Engineer: The target is the 2-aminoethanethiol dioxygenase-like protein of Octopus vulgaris: MSLLQLIGKAAYKCILSSNKKSDFQELKNLFSRVQKSDLNFTACSDYDLDKYRQIFLQIFEDTKIMAFIVILAENARIPLHDHHQMNGFVKIIEGCAKVETFTPVKEGRSPSEIICRRELEGEITSETKSCLTLSPNFGNIHQLSAINGPCAFFDILFPPYESDCLADIWKDIRERIKYRGKIFWGKANIGNFGFEWIDG

The starting nanobody, numbered sequentially along its chain, is: DVQLQASGGGSVQAGGSLRLSCVASQNIVPFYLVGWYRQVPGSQRERVALIQFKRTKYAGSVEGRFTISRDNAKNSIYLQMNNLKPEDSAVYYCRAGSYLGYWGQGTQVTVSS

Analyst: All structures and outcomes here are a structural model's predictions, plausible but unconfirmed by experiment.

Engineer: The first variant changes the binder's F to L at position 53, K to L at 54 and L to T at 100. What happens?

Analyst: In CDR2, F53 starts against target M66, M86 and L157, and K54 against target E61. In CDR3, L100 touches target L80 and H81, and its backbone hydrogen-bonds to target D82. The modelled interface improves, making this the parent for further changes.

The pose shifts. T100 keeps the old contacts, reaches target I183 and adds hydrogen bonds to D82's side chain and backbone. L54 spans target E61 to T63, while L53 trades target L157 for K64. Threonine's hydroxyl plausibly helps, but the changes share the credit.

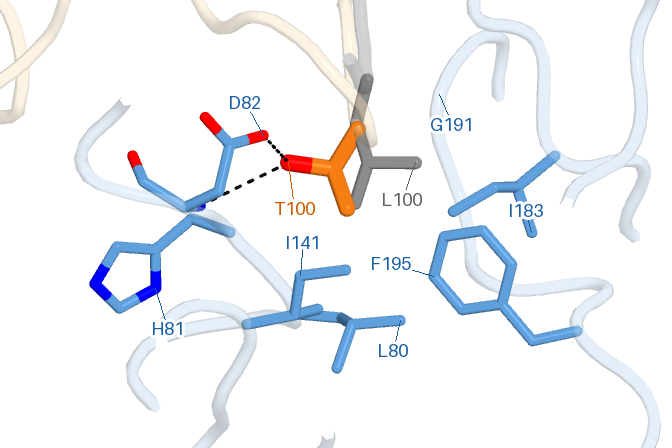
L to T at position 100 near target L80, H81, D82 and I183, with the old side chain gray, the new orange and the target blue. These views use one predicted model apiece and draw its polar contacts as dashes; the text follows the consensus of the predictions, so the two can differ.

Engineer: What about F to Y at position 31, in CDR1?

Analyst: The parent's ring rests against target F56, F68 and H83, with a backbone hydrogen bond to H83. Predicted affinity falls sharply, and the variant cannot be placed reliably. The added hydroxyl may be hard to accommodate among those rings. F31 stays.

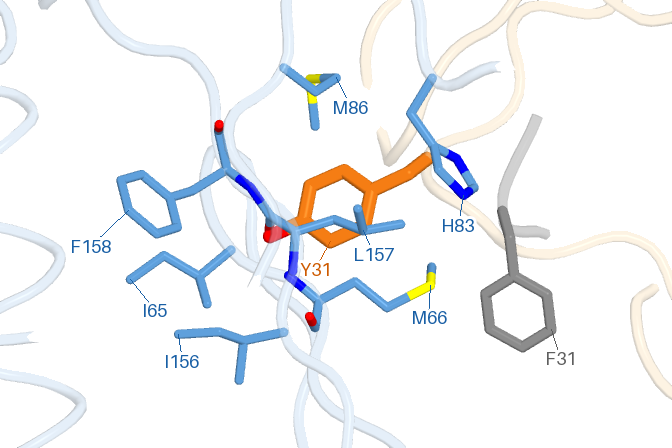
F to Y at position 31, overlaid on the parent's pose near target M66, H83 and L157.

Engineer: Suppose we change Y to S at position 32 and return L to F at 53.

Analyst: Y32 touches target H81, and L53 meets target K64, M66 and M86. Predicted affinity rises, and both changes carry forward. S32 has no stable partner, but binder F31 now reaches H81, while F53 adds target E61, I65 and L157. The larger ring may fill that partly hydrophobic patch better, though neither change is tested alone.

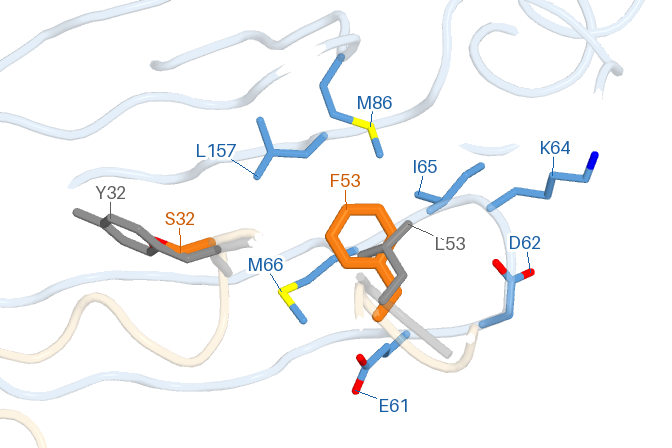
L to F at position 53 and Y to S at 32, with target K64, I65, M66, M86 and L157.

Engineer: How does Y to W at position 102 fare?

Analyst: This CDR3 tyrosine hydrogen-bonds to the backbone of target L80. The modelled interface deteriorates badly, leaving no dependable pose, so Y102 remains. Tryptophan is bulkier and lacks the hydroxyl, so it probably cannot reproduce that bond.

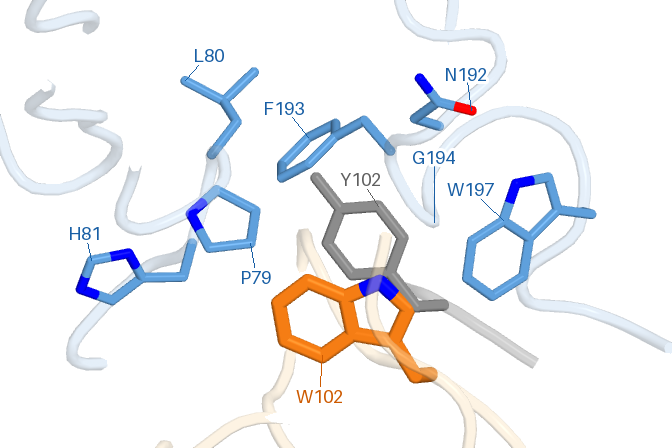
Y to W at position 102, near target P79, L80 and H81.

Engineer: And K to H at position 57, with R to G at 95?

Analyst: K57 in CDR2 lies along the target's helical L166, A167 and W170, and R95 in CDR3 hydrogen-bonds to target Y179's backbone. Predicted affinity is essentially unchanged, and the parent stands. H57 covers the same residues, while G95 has no lasting contact. New hydrogen bonds from binder R47 to target I173's backbone and binder Y99 to target H84 may compensate.

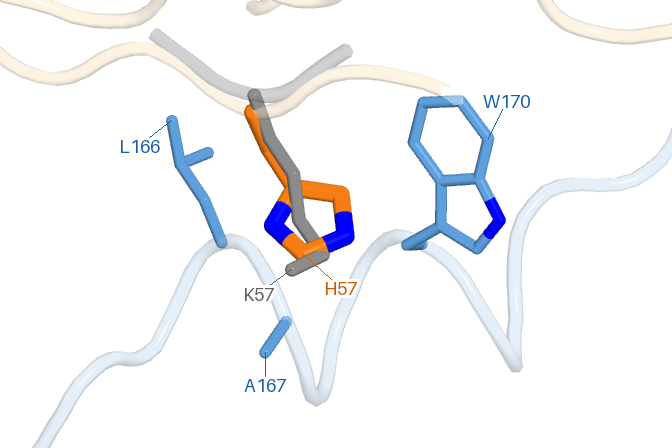
K to H at position 57, beside target L166, A167 and W170.

Engineer: Within CDR3, what comes of Y to W at position 99, G to D at 101 and Y to E at 102?

Analyst: Y99 nestles among target D82, H84, P104, I114, I141 and R176. G101 and Y102 hydrogen-bond to the target backbone at G181 and L80, respectively. Predicted affinity falls steeply, no trustworthy pose emerges, and nothing is kept. Extra bulk, new acids near target D82 or the lost tyrosine bond could each be responsible.

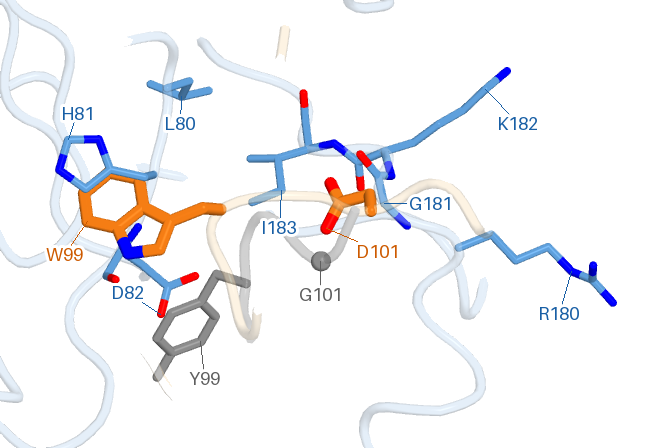
Y to W at position 99 and G to D at 101, overlaid on the parent's pose near target D82, G181 and I183.

Engineer: Take L to K at position 54, T to P at 56 and T to G at 100.

Analyst: L54 lies across target E61 to T63, T56 grazes target L166, and T100 hydrogen-bonds to target D82. The modelled interface deteriorates severely, so the parent stays. In a shifted pose, K54 retains only E61, P56 still grazes L166, and G100 merely brushes target F193. Binder F31 also loses target F56 and F68. Lost packing and hydrogen bonds probably both contribute.

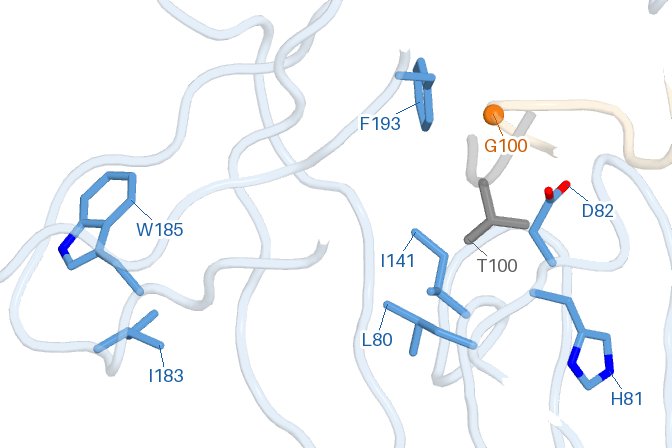
T to G at position 100, with target L80, H81, D82 and F193.

Engineer: What does T to G at position 100 do alone?

Analyst: Besides bonding to target D82, the threonine contacts target L80, H81 and I183. Predicted affinity again falls a long way, and T100 is retained. The binder shifts, G100 only skims target R174, and binder Y99 loses its backbone bond to D82. This change is sufficient for a large loss, suggesting that threonine anchors a loop that glycine leaves too flexible.

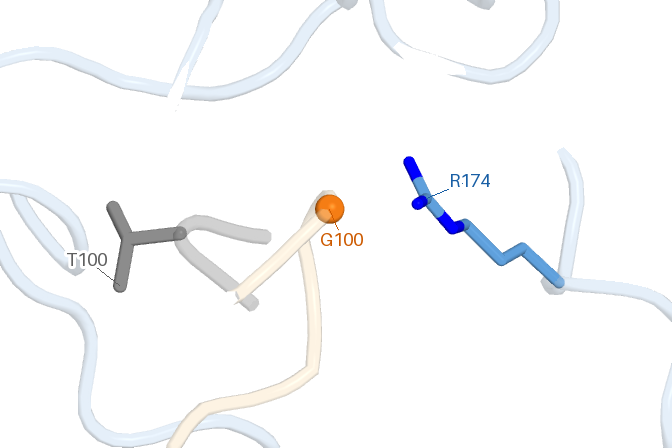
T to G at position 100 near target R174, with the parent overlaid on the variant's pose.

Engineer: How about G to P at position 97?

Analyst: This CDR3 glycine makes only glancing contact with target D82. The modelled interface deteriorates drastically, without a credible pose, so G97 stays. Proline restricts the backbone and may prevent the loop from presenting its neighbours to D82.

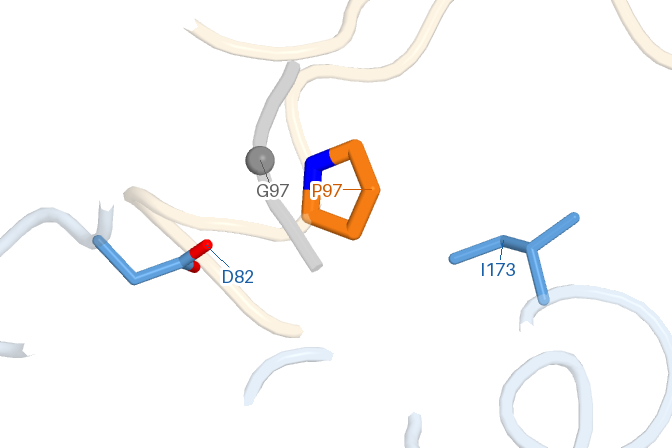
G to P at position 97, overlaid on the parent's pose near target D82 and I173.

Engineer: In CDR2, what follows from R to S at position 55?

Analyst: The arginine touches target T63 and L166 and hydrogen-bonds to T63's backbone. Predicted affinity rises, giving a new parent. S55 rests against T63, binder L54 gains a backbone bond with target D62, and binder Y99 bonds to target H84. A smaller, uncharged residue may let the loop settle, especially as R55 sits near the target's positive K64 in the starting design.

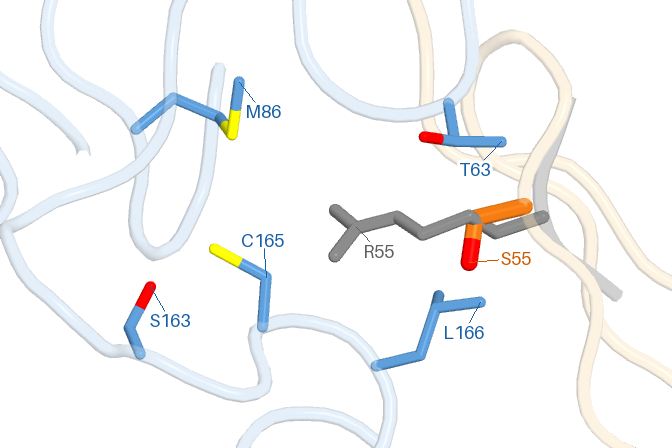
R to S at position 55, near target T63 and L166.

Engineer: And S to P at that position?

Analyst: Serine's contact is target T63. With proline the modelled interface deteriorates, so S55 is kept. P55 still touches T63, but binder L54 loses both that residue and its backbone bond with target D62. Proline's rigid ring probably distorts the loop.

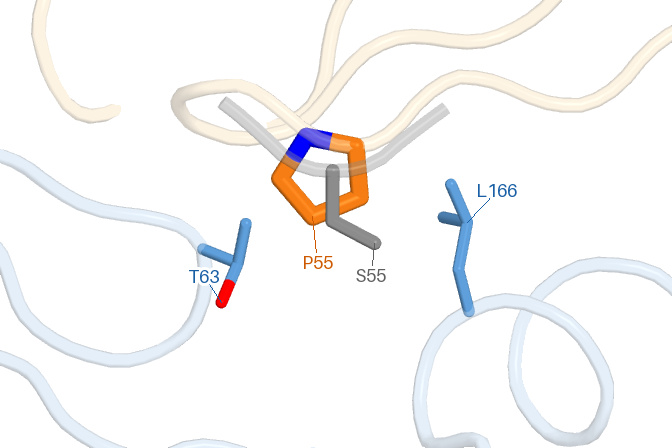
S to P at position 55, near target T63 and L166.

Engineer: What about T to Y at position 100 with G to V at 101?

Analyst: T100 touches target L80 and H81 and bonds to target D82, while G101 has no consistent partner in this parent. Predicted affinity falls, and neither change is adopted. The pose moves, and Y100 keeps L80 and the backbone bond to D82 but loses H81 and the side-chain bonds. V101 finds no steady contact. Tyrosine's hydroxyl likely sits too far out to replace threonine's, though valine may also matter.

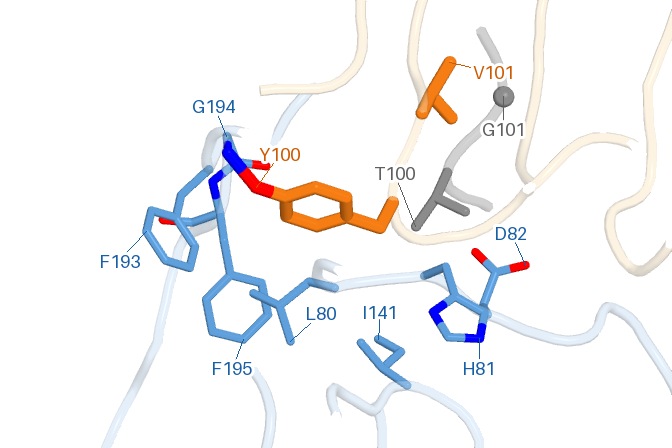
T to Y at position 100 and G to V at 101, near target L80, H81 and D82.

Engineer: In CDR1, how does N to L at position 27 turn out?

Analyst: The asparagine hydrogen-bonds to target Q54 through both its backbone and its side chain. The modelled interface improves, and this variant becomes the parent. L27 preserves the backbone bond and settles against target Q54, F56, V70 and I78. Covering this largely hydrophobic strand surface apparently outweighs the lost polar bond.

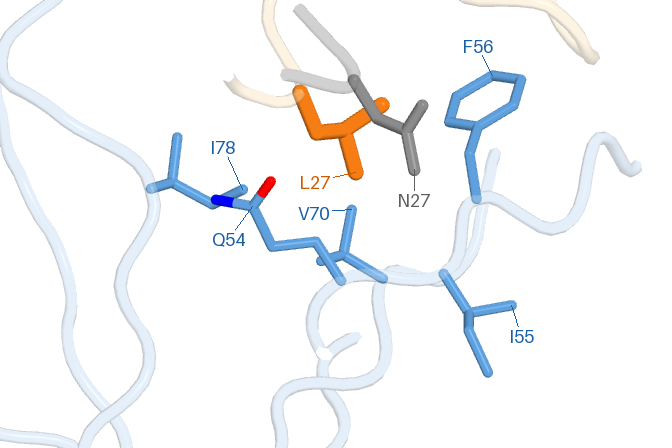
N to L at position 27, with target Q54, F56, V70 and I78.

Engineer: What does S to N at position 55 give?

Analyst: Here serine hydrogen-bonds to target T63's backbone. Predicted affinity holds about level, and the parent stays. N55 keeps that bond and adds packing with target T63 and L166, while binder L54 loses its backbone bond with target D62. That loss alone therefore seems not to explain proline's result. Small, neutral polar residues appear to suit this position.

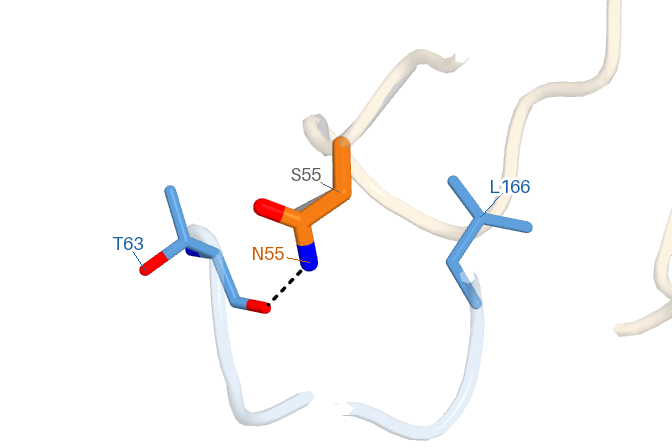
S to N at position 55, near target T63 and L166.

Engineer: Consider L to P at position 27 with Y to R at 102.

Analyst: L27 covers the patch around target F56, and Y102 bonds to target L80's backbone. The modelled interface deteriorates greatly, with no reliable placement, and both changes are dropped. Proline may disturb CDR1 and arginine may miss tyrosine's bond, but their effects cannot be separated.

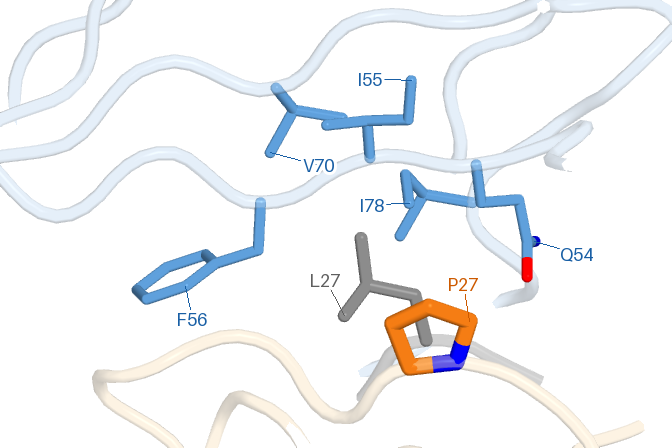
L to P at position 27, overlaid on the parent's pose near target Q54, F56, V70 and I78.

Engineer: What of P to A at position 30, L to F at 54 and Y to F at 99?

Analyst: P30 touches target F56, L54 has its backbone bond with target D62, and Y99 hydrogen-bonds to target H84. Predicted affinity falls, leaving the parent in place. A30 and F54 keep their packing partners, but the D62 bond goes, and F99 loses H84 while retaining its other contacts. The missing hydroxyl is a plausible cause, though it is not isolated.

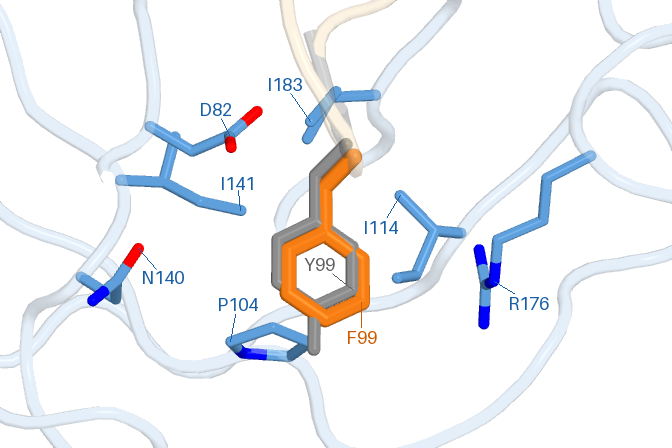
Y to F at position 99, among target D82, P104, I114, I141 and R176.

Engineer: And P to R at position 30?

Analyst: The CDR1 proline leans on target F56. Predicted affinity falls heavily and the pose becomes uncertain, so P30 stays. A long, charged side chain probably fits poorly against this aromatic surface.

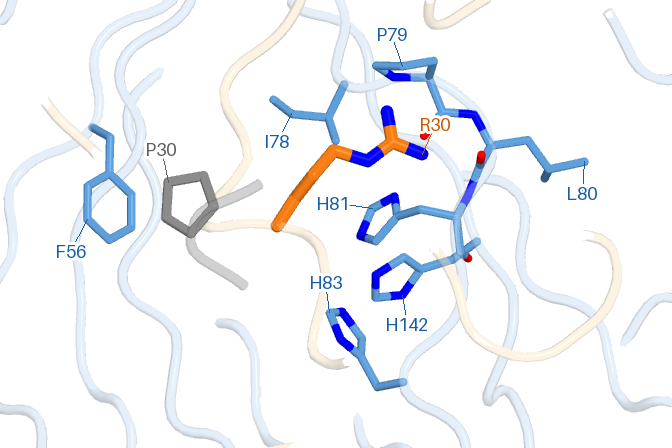
P to R at position 30, overlaid on the parent's pose near target F56, I78 and H81.

Engineer: Which design is best overall?

Analyst: The one carrying L27, S32, L54, S55 and T100, with F53 restored. Its interface is confidently modelled, and its predicted affinity is far above the start's: DVQLQASGGGSVQAGGSLRLSCVASQLIVPFSLVGWYRQVPGSQRERVALIQFLSTKYAGSVEGRFTISRDNAKNSIYLQMNNLKPEDSAVYYCRAGSYTGYWGQGTQVTVSS

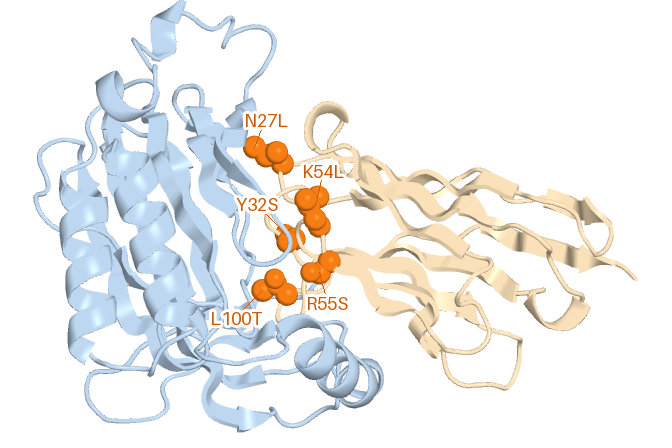
The final complex, with the target pale blue, the binder pale orange and side chains differing from the start as orange spheres.

Engineer: What does this target want from a binder?

Analyst: The predictions favor a CDR3 that hydrogen-bonds along the target's L80 to H84 loop, with hydroxyls from T100 to D82, Y99 to H84 and Y102 to L80's backbone. In CDR1, they favor nonpolar L27, P30 and F31 around target F56. In CDR2, the preferred combination has aromatic F53 against target M66, M86 and L157, leucine at 54, and a small, neutral polar residue at 55. Binder Y37, R47, L50 and K57 cover the target's helical surface around W170 and I173, though that region is little tested.

The predictions argue against proline at binder positions 55 and 97, arginine at 30, tyrosine at 31, glycine at 100 and tryptophan at 102.